Client: The target is structural protein 3 from Pseudomonas phage PAJU2.

Target sequence: AKNNVVKAQGTDLYFIDPDTHVVMNAGCITSLSGIDTSIDQIETTCLNETARSYVAGLATPGTATFSINTNPQDPVHIRLLELKNAGVSLDWAVGWSDGTSAPTAVLDSSGEYDFDVPADRSWLLFEGYMNSFSFEFAQNAVVTSSIGIQVSGEPVLIPKSTS

Starting minibinder: SPEEDKKELKRLFKEFYAAFKEFNKAFDNMRKISKKEFLDKLRDAMNAIRKILANPALSKKEFDALSAFLGLLERIDARFSQ

A model of the two together, with the target as the first chain:
């Protein structure tokens, strides 16, 4: 697979529900900022547009902002609002467009739930709390969500395993 | 008349975007405002959508998208009204 060319497949944002320990999909990312400024934009598509994806680490901890195409029927939006209102720090995973598999949550040896990510996809893992969450209704009849996350600690990049 | 319906639809969308802006501010600041203030802004946005949905000049695509979004807002209302 070519590292500088991305198929027109979606990039997804996942989190672990801190109460149920179930991995939830917040949605397909259309843009991401707050990663290294030299490569801090992810071009992704949920609608079969050509995209270029950059695998990058965060240069400094700060706010990562995600624009997500919203499926209004998905109950995740209410859960995200609840968790933002609670102000809790969550575990987040970005699954890049080089794969489609979803992660799972597993109990580690210290009694904490962490992501177990598939090897057939690249991942960016980080912790943080939502500091903003808003909806946007565009004139083309598309609803999107904007999620701002205050990142804590060092994000972890896990490249897709080659074969 | 079709022309009057299109003119009214433009006005209704302006009202919706104004109400939606206030809702987004309330939504983002839920911890800092009263539950009543949040629900009032949510319901203003919902009512603005209902007026748009009643206008016959609205396209099928816009109708479907706004109907689905109204459904989401109604679920938020139900969750936070209890």
């Amino acid at each position: 697979a070519k590292n500088n060319v991305v198929k027109a497949q979606g990039t997804d944002l996942y989190f672990i529900d801190p109460d149920t320990h179930v991995v939830m999909n917040a949605g397909c990312i259309t843009s991401l900022s707050g990663i290294d400024t030299s490569i801090d934009q992810i071009e992704t598509t949920c609608l079969n547009e050509t995209a270029r994806s950059y695998v990058a680490g965060l240069a400094t901890p700060g706010t990562a902002t995600f624009s997500i195409n919203t499926n209004p029927q998905d109950p995740v939006h209410i859960r995200l609002l609840e968790l933002k209102n609670a102000g809790v720090s969550l575990d987040w995973a970005v699954g890049w467009s080089d794969g489609t598999s979803a992660p799972t949550a597993v109990l580690d040896s210290s009694g904490e739930y962490d992501f177990d990510v598939p090897a057939d996809r690249s991942w960016l893992l980080f912790e943080g709390y939502m500091n903003s969450f808003s909806f946007e209704f565009a004139q083309n009849a598309v609803v999107t969500s904007s999620i701002g996350i205050q990142v804590s600690g060092e994000p972890v990049l896990i490249p897709k395993s080659t074969s | 008349s079709p022309e009057e319906d299109k003119k009214e639809l433009k006005r209704l969308f302006k009202e919706f975007y104004a109400a939606f802006k206030e809702f987004n501010k309330a939504f983002d600041n839920m911890r800092k405002i009263s539950k009543k203030e949040f629900l009032d802004k949510l319901r203003d946005a919902m009512n603005a959508i209902r007026k748009i949905l009643a206008n016959p000049a609205l396209s099928k695509k816009e109708f479907d998208a706004l109907s689905a979004f109204l459904g989401l807002l109604e679920r938020i209302d139900a969750r936070f009204s209890q």

Consultant: All structures and binding outcomes here are computer predictions, not measurements.

Client: What do the first trial's binder mutations, Tyr17Val and Arg79Asn, do?

Consultant: Tyr17 hydrogen-bonds to the backbone of target Phe137, while Arg79 touches target Ile78 and forms a salt bridge with Glu82. The pair scores below the start, which remains the baseline. The binder cannot be placed reliably, so the cause is unclear.

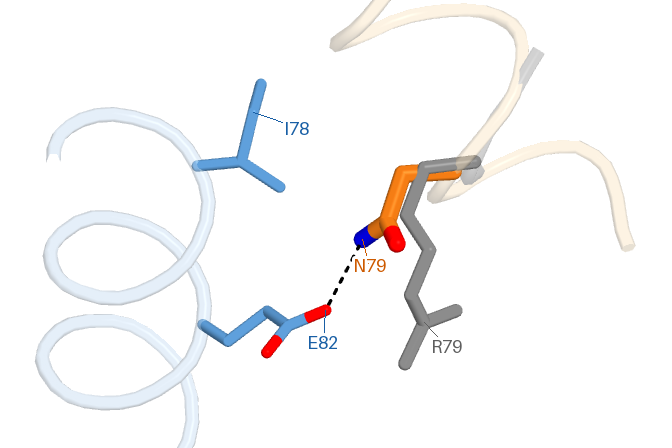
Arg79Asn is shown near target Ile78 and Glu82, with the old side chain gray, the new orange and the target's residues blue. Throughout, dashed lines are the polar contacts of just the one model drawn; the discussion ignores those that don't recur across predictions.

Client: What about Phe20Leu with Glu62Leu?

Consultant: Phe20 lies against target Phe135, Glu136 and Phe137; Glu62 only grazes target Gln139 and Ala141. Predicted affinity increases greatly, making this the baseline. Leu20 keeps target Phe135, which binder Phe23 and Ile76 now also reach, and Leu62 meets target Phe137 and Ala141. Replacing a charge beside that nonpolar patch plausibly helps, though neither mutation is tested alone.

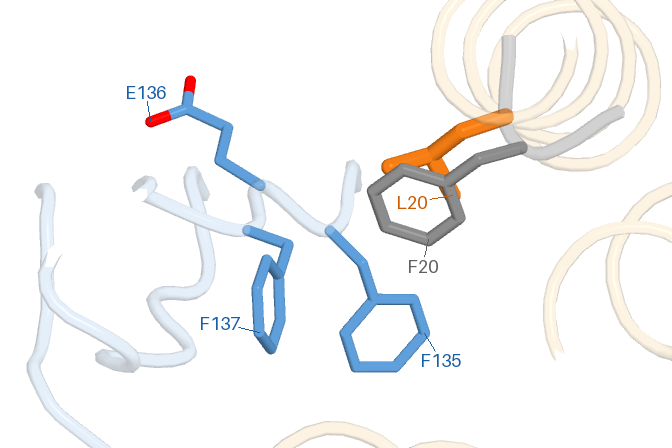
Phe20Leu is shown with target Phe135, Glu136 and Phe137.

Client: And Tyr17Asn?

Consultant: Tyr17 rests on target Phe137 and bonds to its backbone. The variant scores slightly above the baseline and replaces it. Asn17 makes no lasting target contact, so the contacts don't explain the gain.

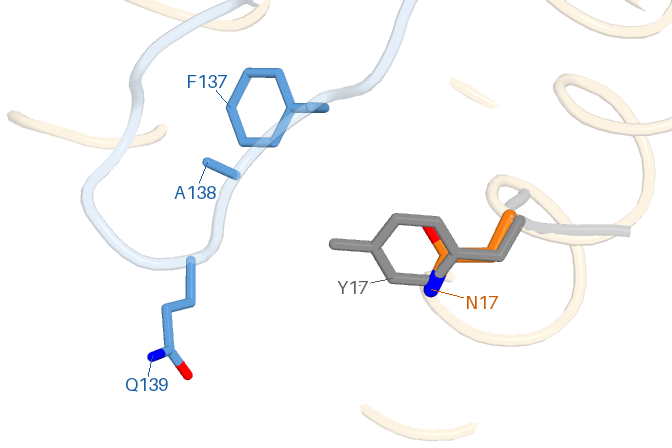
Tyr17Asn is shown with target Phe137, Ala138 and Gln139.

Client: How does Leu62Val fare?

Consultant: Leu62 spans target Phe137 and Ala141. Predicted affinity decreases, so leucine stays. Valine reaches only Phe137 and is probably too short to cover both.

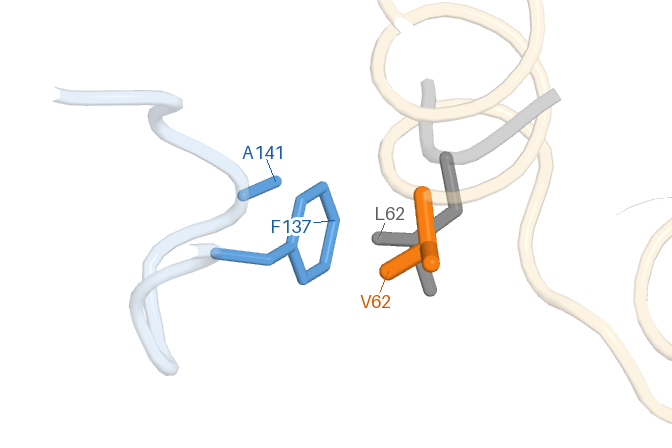
Leu62Val appears beside target Phe137 and Ala141.

Client: What happens with Lys14Ala?

Consultant: Lys14, on the binder's first helix, has no persistent target contact. The variant scores level with the baseline and is not kept. Alanine makes none either, suggesting this side chain matters little to the interface.

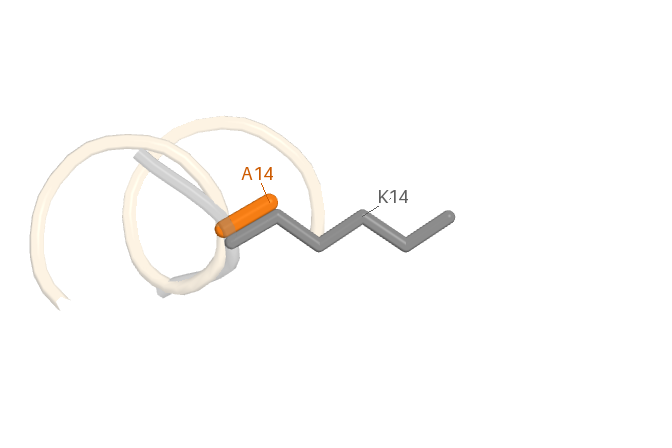
Lys14Ala is shown with no target residue close enough to draw.

Client: Suppose Leu62Met and Leu66Phe come together?

Consultant: Both leucines, on the third helix, touch target Phe137, and Leu62 also meets target Ala141. This is a far poorer predicted binder, so both stay. Met62 keeps only Ala141, Phe66 still meets Phe137, and several first-helix contacts disappear. The larger side chains may crowd this patch and shift the binder.

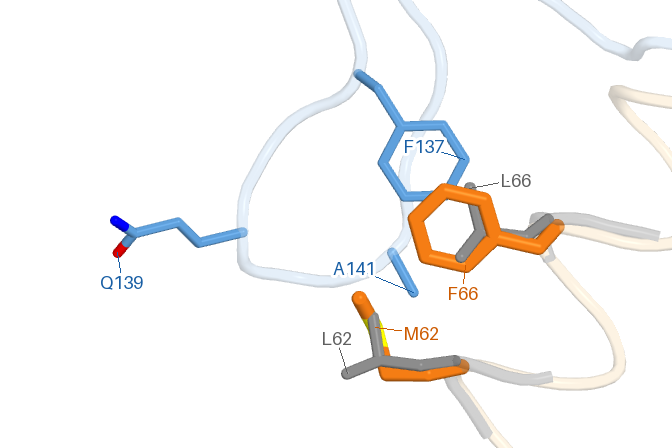
Leu62Met and Leu66Phe appear with target Phe137, Gln139 and Ala141.

Client: What of Asp28Met with Phe69Leu?

Consultant: Asp28 forms a salt bridge with target Lys84, touches Ser132 and bonds to the Phe133 backbone. Binder Phe69 sits against target Phe135 and Val143. This trial scores far below the baseline and is dropped. No dependable bound structure emerges; losing the polar anchor, the aromatic ring or both could be responsible.

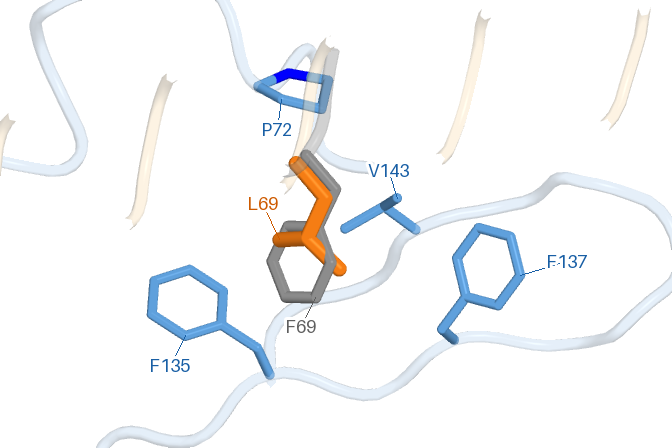
Phe69Leu is shown with target Pro72, Phe135, Phe137 and Val143.

Client: And Phe23Ile with Arg31His?

Consultant: Phe23 touches target Phe135. Arg31 leans on target Asn85 and hydrogen-bonds to its backbone and that of Ala86. Predicted affinity increases slightly, and both mutations carry forward. Ile23 has no stable target contact and His31 merely brushes Asn85, which leaves the improvement unexplained.

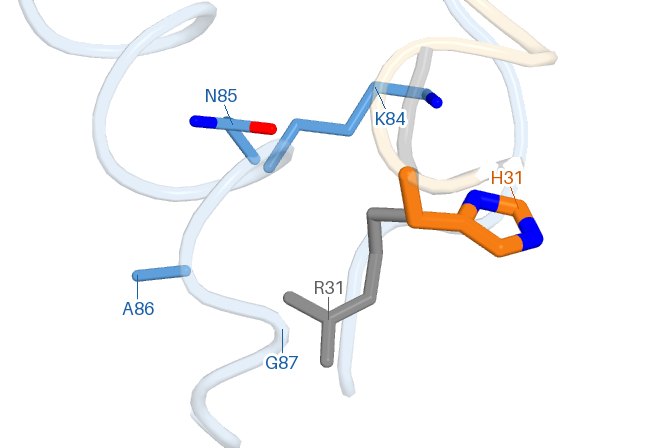
Arg31His appears with target Lys84, Asn85, Ala86 and Gly87.

Client: How about Phe16Ile and Met30Gln?

Consultant: Phe16 contacts target Phe137, and Met30 contacts target Asn85. Predicted affinity decreases sharply, so the baseline stands. Neither replacement holds a contact. Binder Phe13 and Asn29 gain some, but Leu20 and Phe27 leave target Phe135, and binder Asp28 loses its salt bridge. The first helix may shift when support goes at both ends.

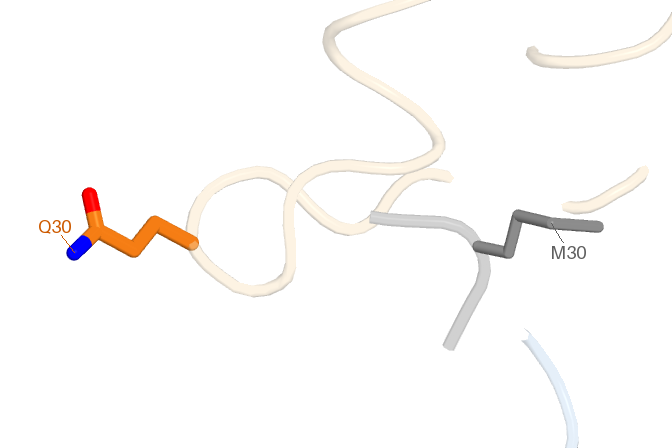
Met30Gln is shown with the old binder overlaid on the new pose and no target residue near enough to draw.

Client: What does Phe27Ile do?

Consultant: Phe27 nestles against target Leu81, Phe133 and Phe135, and its backbone bonds to target Lys84. Predicted affinity is about unchanged, and phenylalanine stays. Isoleucine keeps those contacts and also presses against Lys84, so a ring seems unnecessary here.

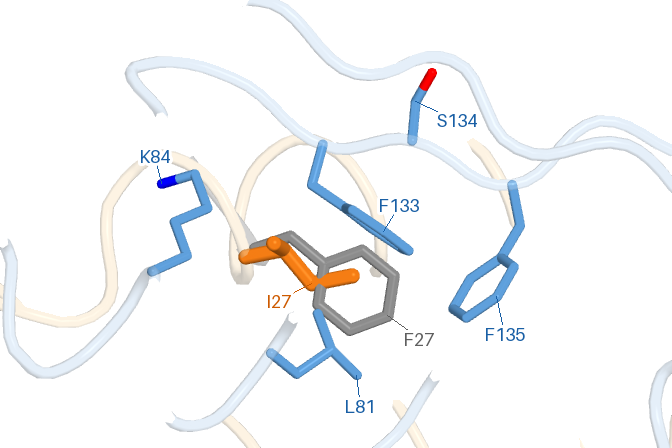
Phe27Ile is shown among target Leu81, Lys84, Phe133 and Phe135.

Client: And Phe69Met with Arg79Tyr?

Consultant: Phe69 covers target Phe135 and Val143; Arg79 lies along target Ile78 and Glu82, pairing with the latter's charge. The result is a much poorer predicted binder and is set aside. Met69 keeps Val143 but trades Phe135 for target Phe137, while Tyr79 replaces the salt bridge with a hydrogen bond. Binder Leu20 also loses Phe135. Either mutation could contribute.

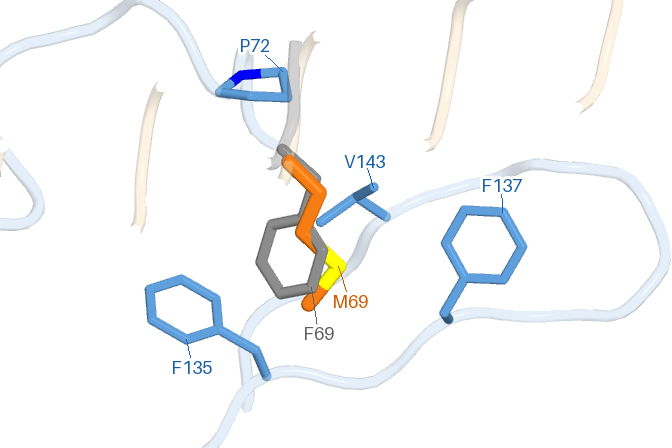
Phe69Met appears with target Pro72, Phe135, Phe137 and Val143.

Client: What if His31Arg restores the arginine?

Consultant: His31 only skims target Asn85. The reversal scores slightly above the baseline and is adopted. Arg31 touches target Asn85 and Gly87 and bonds to the Asn85 backbone, so its reach probably helps, although binder Asp28 loses its salt bridge. This also points to Phe23Ile as the source of the earlier pair's small gain.

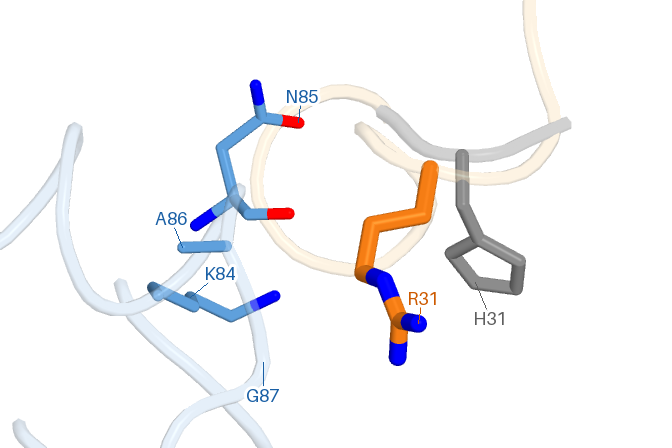
His31Arg is shown with target Lys84, Asn85, Ala86 and Gly87.

Client: How does Phe69Ile do alone?

Consultant: Phe69 still sits on target Phe135 and Val143. Predicted affinity decreases steeply, and phenylalanine is retained. Ile69 touches target Pro72, Phe137 and Val143 but misses Phe135. Binder Leu20 also loses Phe135, and Leu62 loses Phe137. The ring likely organizes this hydrophobic cluster, consistent with both paired trials that replace it.

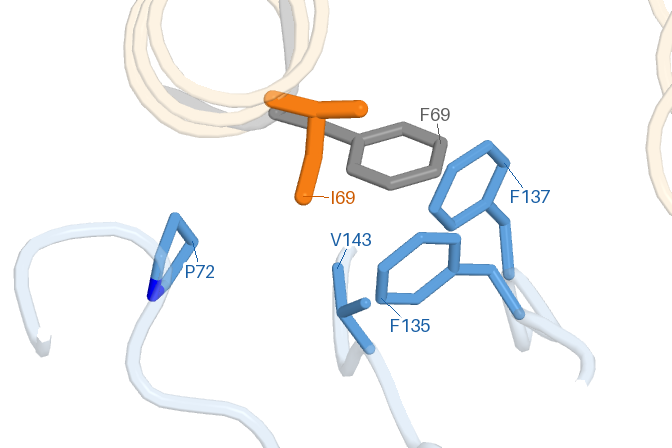
Phe69Ile is shown with target Pro72, Phe135, Phe137 and Val143.

Client: What about Phe27Ile with Arg79Val?

Consultant: Phe27 contacts target Leu81, Lys84, Phe133 and Phe135; Arg79 meets target Ile78 and makes its salt bridge to Glu82. The pair scores about even with the baseline, which stays. Ile27 keeps its partners, and Val79 touches both of arginine's without a charge, suggesting that the salt bridge is dispensable.

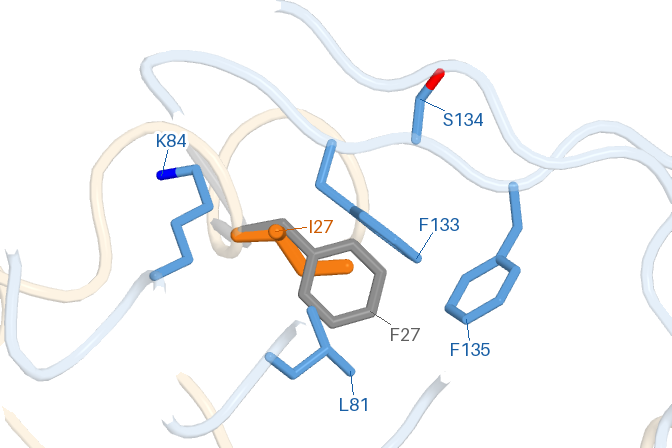
Phe27Ile appears with target Leu81, Lys84, Phe133 and Phe135.

Client: And Phe80His?

Consultant: Phe80 rests on the target helix at Leu81, Glu82 and Asn85. Histidine gives a poorer predicted binder and is not kept. It makes no sustained contact, and binder Arg79 loses target Ile78. The smaller, more polar ring probably covers this surface less well.

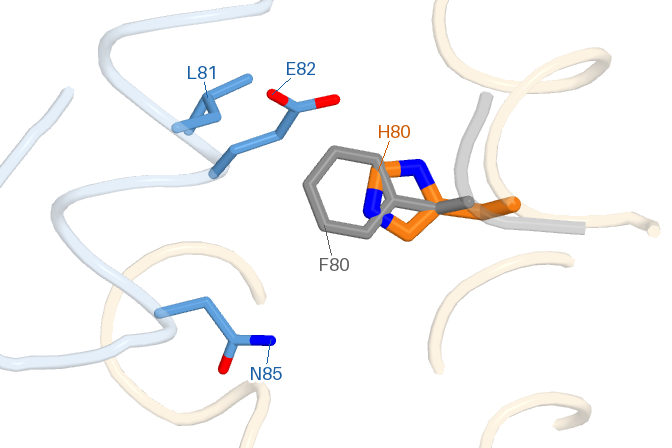
Phe80His is shown with target Leu81, Glu82 and Asn85.

Client: Which design is best overall?

Consultant: The one carrying Tyr17Asn, Phe20Leu, Phe23Ile and Glu62Leu, which scores far above the start and has a confidently predicted interface.

Final sequence: SPEEDKKELKRLFKEFNAALKEINKAFDNMRKISKKEFLDKLRDAMNAIRKILANPALSKKLFDALSAFLGLLERIDARFSQ

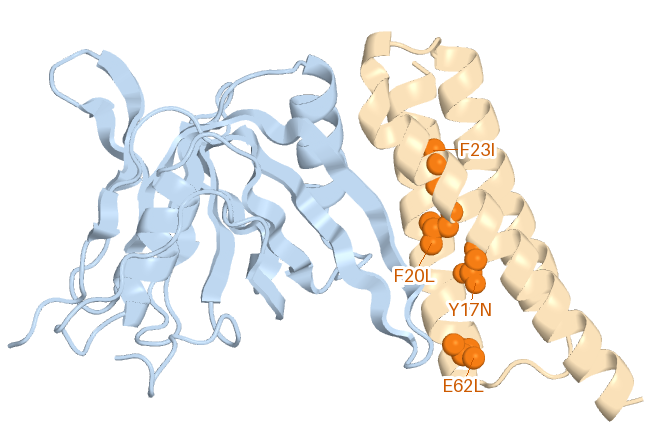
The final complex shows the target pale blue and the binder pale orange, with side chains that differ from the start as orange spheres.

Client: So what does this target want from a binder?

Consultant: The predictions favor hydrophobic coverage of target Phe135, Phe137, Ala141 and Val143. On the binder, that means phenylalanine at 69 and leucine at 62, supported by Phe16, Leu20 and Leu66, although those three are varied only in pairs. Against the target helix, they favor phenylalanine at 80, accept phenylalanine or isoleucine at 27, and slightly prefer arginine to histidine at 31. Binder Asn24 and Asp28 supply hydrogen bonds to the target strand's backbone, while position 79 appears not to need a charge.

The predictions argue against replacing the ring at 69, shortening Leu62 or putting histidine at 80. They also disfavor enlarging 62 and 66 together, or giving up Phe16 and Met30 at once.